# Editing a nanobody against a GntR family regulator

The target is a GntR family transcriptional regulator from Bacillota.

Target sequence: MFQVDIRSRIPIYEQMYENIRRLILEGHIKEDEQLPSIRELASLLTVNPNTILKAFKQLEQDGYIYALQGRGNFAKKLDVVYRNQEIEGVKKKLKETILEAKLLNIPIETLMDLLKDAYKRGGNQ

Starting nanobody (numbered sequentially, like the target): DVQLVESGGGLVQPGGSLRLSCAASESIDKLELMAWYRQGPGEQRELVAVIASKYFINYADSVKGRFTISRDNAKNMVYLLMSNLRPEDTAVYYCNRKKKEPWGQGTQVTVSS

A model of the two together, with the target as the first chain:
Amino acid sequence: MFQVDIRSRIPIYEQMYENIRRLILEGHIKEDEQLPSIRELASLLTVNPNTILKAFKQLEQDGYIYALQGRGNFAKKLDVVYRNQEIEGVKKKLKETILEAKLLNIPIETLMDLLKDAYKRGGNQ
Amino acid sequence: DVQLVESGGGLVQPGGSLRLSCAASESIDKLELMAWYRQGPGEQRELVAVIASKYFINYADSVKGRFTISRDNAKNMVYLLMSNLRPEDTAVYYCNRKKKEPWGQGTQVTVSS
């Protein structure tokens, strides 16, 4: 669900960026699906259109949307290379955490059980 | 011009639920903002909820977590599911395209013991 909190310390444009990015990555907004216009989103949220424009420019720069002049903004096909880079980032963080667990002498069996429980719990969500 | 007709209002006890419907006479652009407003006795009309699409929705603070706006573009319908209703929700509810006039007749919601 798209949510913006005007009382948050996080700037509205950053909230918009992250919410739209998440909706695209999670597959809720499909490839080539048209997004609401900058003016519609500004009216929806009662914010300055330049705030929306800033978020859309960043989304376009980061490869999540594309603009067609006179037609609007659209969700971009997720790049396989980009997804692989995200996966490698997660693997790196996991490896670092595993090394810390080894320093604490956490048995491998305990780590394996944690992993199985996490996937089981995630699969139920 | 598109005609919008509100329905589904009624008398309900506090804590109850109602679903309001808004029927459009013709297709509305799937990304055009559709909204519910309300006007209580002697009060100004206030925005309750606005929807551009399934994931692009905003609510007035007074109704967040209790009301759900949705739309069905295939049926030319906009809905407002109201739950955990309070006496202060008593009002005539109007459906409109956020940027457009005129207003329809509305549908009365009364929350009373």

All structures and effects on binding here are computed predictions, and none is measured.

## Y55V

Given Y55V, the model would expect essentially unaltered binding. The binder's Tyr55, in CDR2, packs against target Leu23 and His28 and hydrogen-bonds to His28. Valine loses both interactions with His28 but keeps the Leu23 contact and a backbone hydrogen bond to target Phe2. The tyrosine's extra reach seems dispensable here, but with no gain, the starting design remains the running best.

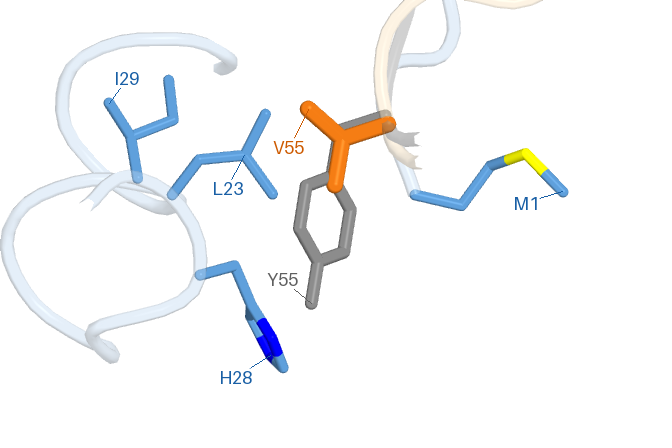
Y55V near target Leu23 and His28, with the old side chain gray, the new one orange and target residues blue. Here and below, any dashes link polar atoms that lie close in one sampled model; the text goes by what most predictions agree on, which may be fewer bonds.

## Y55Q

Following Y55Q, the binder is predicted to bind about as strongly as before. Glutamine is polar and flexible, yet it keeps the same contacts as valine and likewise loses His28. Two such different replacements suggest a tolerant position, perhaps because the backbone bond needs no particular side chain. Tyr55 stays.

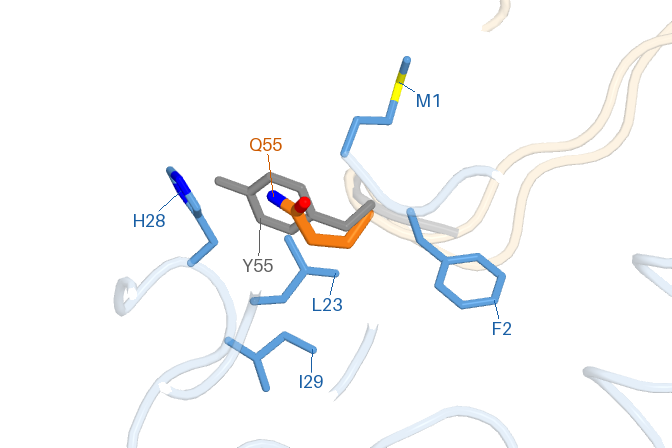
Y55Q beside target Phe2, Leu23 and His28.

## L31D/F56H

For the mutant L31D/F56H, predicted affinity is far below that of the running best. The binder's Leu31, in CDR1, lies against target Gln34 and Pro36, while its Phe56, in CDR2, fills a hydrophobic pocket formed by target Phe2, Ile20, Ile29, Leu35, Pro36 and Leu41. The mutant has no reliable docking arrangement. Both edits put polar groups where nonpolar ones packed, so either could be responsible, and neither is kept.

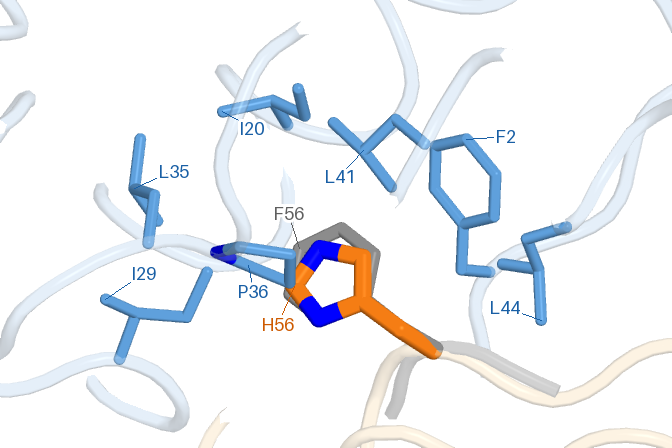
F56H overlaid on the earlier pose, among target Phe2, Ile20, Ile29, Leu35, Pro36 and Leu41.

## V50I/F56I

With V50I/F56I, the computed affinity falls steeply, and the model cannot place the binder with confidence. The binder's Val50, in CDR2, normally rests on target Leu44. Both replacements are hydrophobic, which points to shape: Ile50 may crowd Leu44, or branched Ile56 may fill the pocket less well than a flat ring. The two effects cannot be separated, and both edits are dropped.

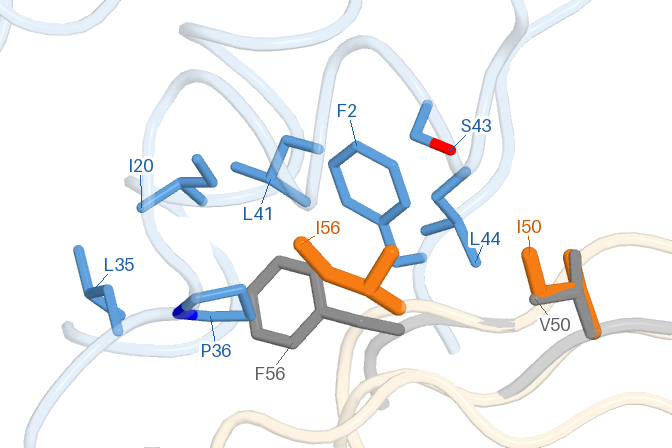
V50I/F56I overlaid on the earlier pose, near target Phe2, Pro36, Leu41 and Leu44.

## I57T/K99G

What I57T/K99G produces, in the prediction, is tighter binding. In CDR2, the binder's Thr57 only grazes target Phe2 and Leu44, as isoleucine did. In CDR3, Gly99 gives up the lysine's faint contact with target Ser43.

These local changes do not explain the gain. Elsewhere, however, the binder's framework Asp61 forms a salt bridge with target Arg7, which may reflect a small, favorable shift in position. Neither edit can be credited alone, and both enter the new running best.

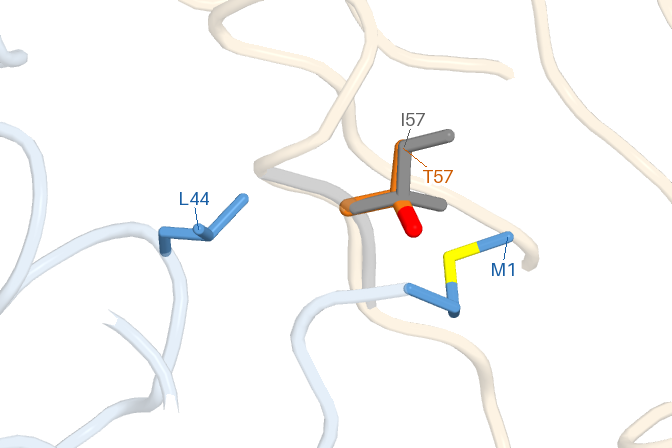
I57T near target Met1 and Leu44.

## F56Y

With F56Y in place, the binder is predicted to underperform the running best by a wide margin, and no dependable pose emerges. Tyrosine adds only a hydroxyl to the ring that sits in the target's hydrophobic pocket. That group needs both room and a hydrogen-bonding partner, and the pocket probably lacks one or both. This single edit shows how selective the site appears to be, so Phe56 stays.

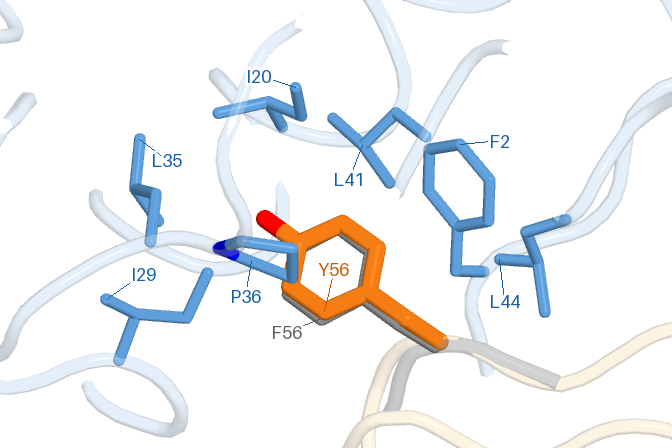
F56Y overlaid on the earlier pose, among target Phe2, Ile20, Ile29, Leu35, Pro36 and Leu41.

## A52D/Y55F

Given A52D/Y55F, the model would expect greatly diminished binding, with no convincing complex. The binder's Ala52, in CDR2, packs against target Pro36 in the starting design, and aspartate brings bulk and charge to that nonpolar contact. Phe55 lacks the hydroxyl that can bond to target His28. Since position 55 has accepted larger changes, Asp52 is the likelier cause, though it is not tested alone. The pair is discarded.

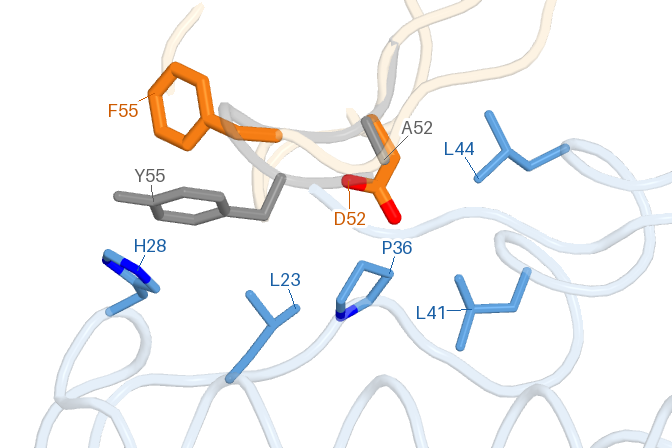
A52D/Y55F overlaid on the earlier pose, near target Leu23, His28 and Pro36.

## L31F

Following L31F, the binder is predicted to bind more strongly. Leucine at this CDR1 position touches target Gln34 and Pro36. Phenylalanine keeps both and extends to Leu35 and Glu40, spanning a loop and the neighboring helix.

In exchange, the binder's Leu33 loses contact with Glu40, and its Lys98 loses a hydrogen bond to the side chain of target Ser43. The broader packing of the ring appears to outweigh these losses, and L31F joins the running best.

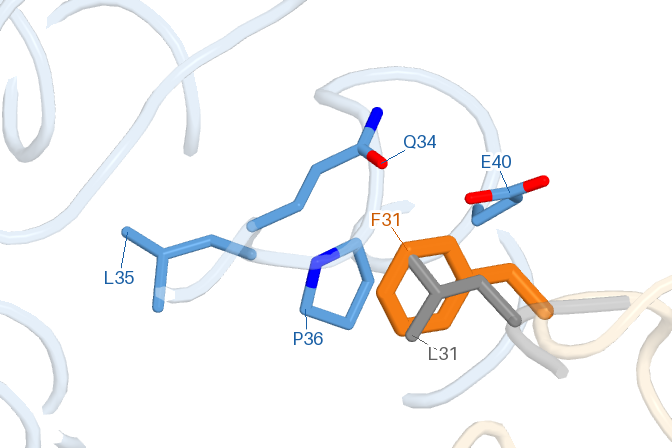
L31F against target Gln34, Leu35, Pro36 and Glu40.

## K30Q/Y55L

For the mutant K30Q/Y55L, predicted affinity is lower than that of the running best. The binder's Lys30, in CDR1, hydrogen-bonds to target Gln34, whereas glutamine hardly reaches it. Leu55 still packs on target Leu23 and His28 but cannot hydrogen-bond to the histidine. New packing between the binder's Ala52 and target Leu44 evidently does not compensate. Either lost bond could matter, although the earlier tolerance at position 55 casts more suspicion on K30Q. Neither edit is retained.

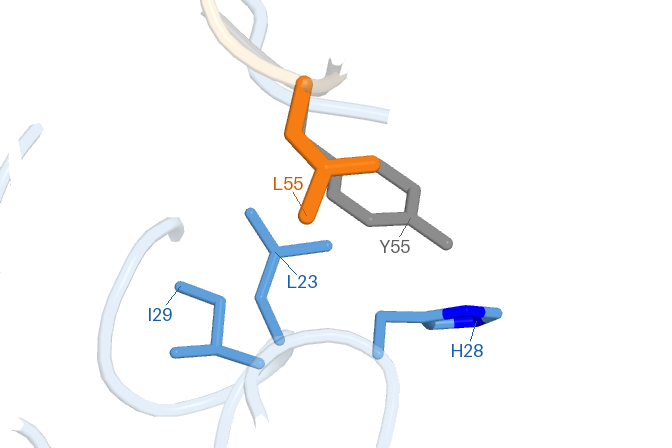
Y55L beside target Leu23, His28 and Ile29.

## S53N/F56E

With S53N/F56E, the expected affinity drops sharply, and the binder's placement becomes uncertain. Its Ser53, in CDR2, only brushes target Pro36, while Phe56 is enclosed by hydrophobic residues. Burying glutamate there would strip water from a charged group without supplying a countercharge. That is a plausible cause, although Asn53 may contribute. The running best is unchanged.

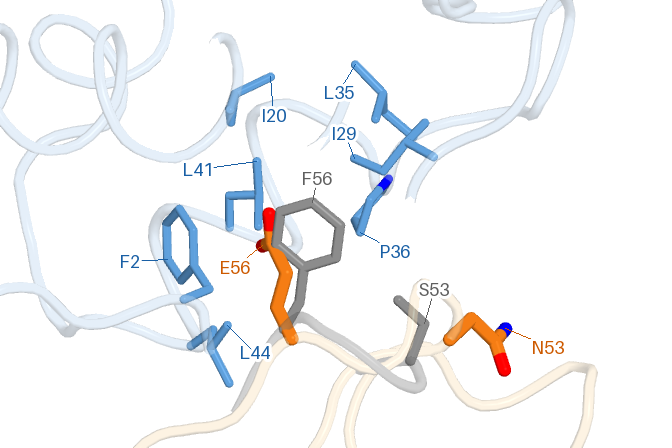
S53N/F56E overlaid on the earlier pose, near target Phe2, Ile20, Leu35, Pro36 and Leu41.

## I51P/T57W

What I51P/T57W produces is much weaker predicted binding, without a trustworthy pose. Both CDR2 positions make only glancing contact, Ile51 with target Leu44 and Thr57 with target Phe2 and Leu44. Lost contacts therefore explain little. Proline may distort the backbone leading into CDR2, or tryptophan may be too large beside Phe56. Both edits are set aside.

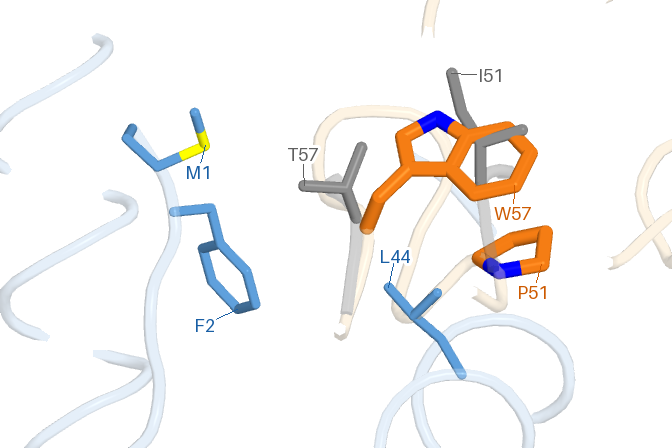
I51P/T57W overlaid on the earlier pose, near target Met1, Phe2 and Leu44.

## L33S

With L33S in place, the binder falls far short of the running best in predicted binding. Its Leu33, in CDR1, packs on Ser43 and Leu44 of a target helix, and the mutant has no well-defined pose. Short, polar serine probably cannot replace that nonpolar surface, so leucine is kept.

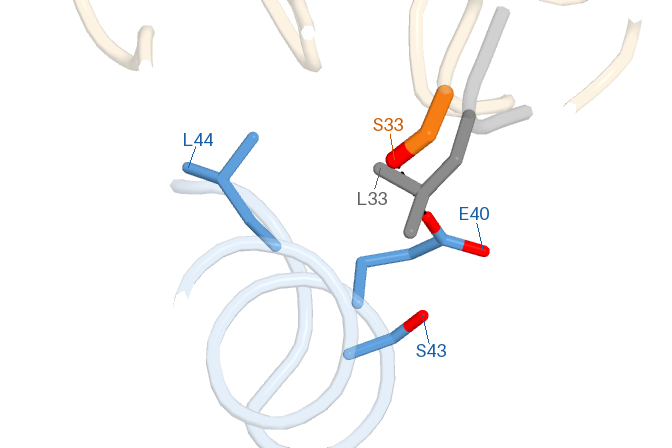
L33S near target Glu40, Ser43 and Leu44.

## K30S

Given K30S, the model would expect diminished binding. Serine makes no consistent target contact, so the hydrogen bond from the binder's Lys30 to target Gln34 disappears. The binder's Asn58 gains packing on target Leu45, apparently too little to make up for it. Together with the Gln30 mutant, this suggests that lysine's reach to Gln34 is useful. Lys30 remains.

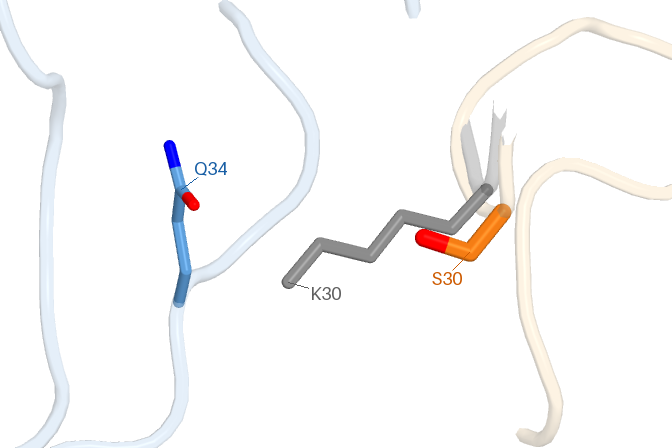
K30S near target Gln34.

## L33T

Following L33T, the binder is predicted to bind far more weakly, again with no reliable docking. Threonine has one more methyl group than serine, but it is still polar and shorter than leucine. It probably cannot reproduce the packing on target Ser43 and Leu44, and the edit is dropped.

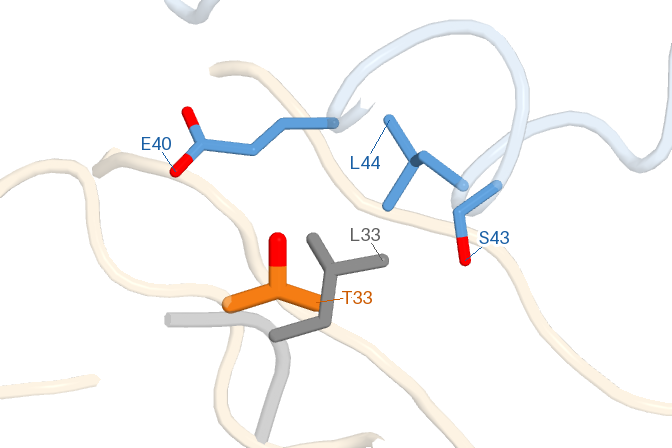
L33T near target Glu40, Ser43 and Leu44.

## L33E

For the mutant L33E, computed affinity is far lower than that of the running best, and the pose is unresolved. Glutamate has the length that serine and threonine lack, but it brings a charge toward target Leu44 and the acidic Glu40. The three replacements together suggest that length alone is insufficient and that nonpolar bulk is needed. Leu33 stays.

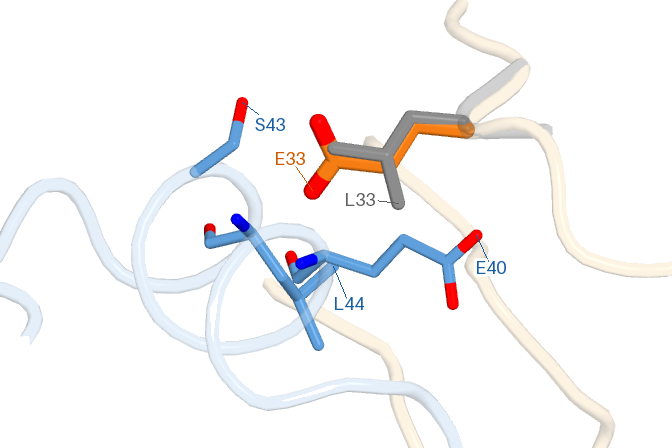
L33E overlaid on the earlier pose, near target Glu40, Ser43 and Leu44.

## D29G

With D29G, the predicted affinity rises. The binder's Asp29, in CDR1, lies close to target Glu40, placing two negative charges together. Glycine makes no lasting target contact, so the gain probably comes from relieving repulsion, though added loop flexibility could also help. The edit is carried forward.

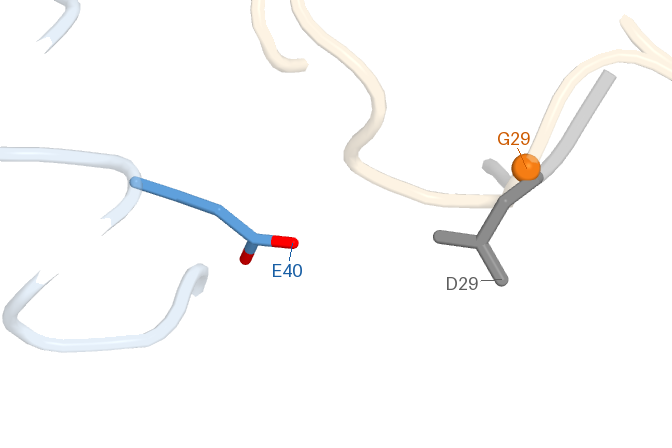
D29G near target Glu40.

## The final design

The best design overall is D29G/L31F/I57T/K99G. It is predicted to bind far better than the starting nanobody, with moderate confidence in the modelled interface.

Final sequence: DVQLVESGGGLVQPGGSLRLSCAASESIGKFELMAWYRQGPGEQRELVAVIASKYFTNYADSVKGRFTISRDNAKNMVYLLMSNLRPEDTAVYYCNRKGKEPWGQGTQVTVSS

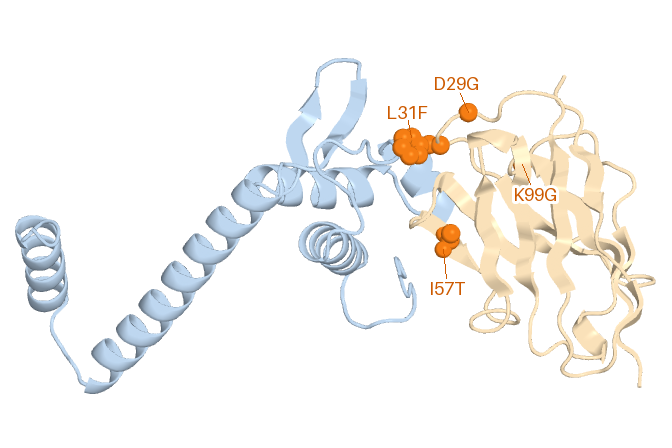
The final complex, with the target pale blue, the binder pale orange and side chains that differ from the start as orange spheres.

## What this target wants from a binder

The predictions favor a closely fitted hydrophobic core. The binder's Phe56 occupies the pocket of target Phe2, Ile20, Ile29, Leu35, Pro36 and Leu41, and even tyrosine is a poor substitute. Leu33 and Val50 supply nonpolar packing on target Leu44, while binder position 31 does better with an aromatic ring spanning target Gln34, Leu35, Pro36 and Glu40.

Around this core, the predictions favor a long hydrogen-bond donor, Lys30, reaching target Gln34. In the final model, the binder's Asp61 also pairs with target Arg7, its Asn58 bonds to the backbone of target Leu44, and its Lys98 bonds to target Thr46 and the Ser43 backbone, though these three binder residues are never varied. Binder position 55 is comparatively forgiving.

The predictions argue against polar or charged replacements at binder positions 33 and 56, and against negative charge near target Glu40. On the weaker evidence of paired edits, they also discourage aspartate at 31 or 52, proline at 51 and tryptophan at 57.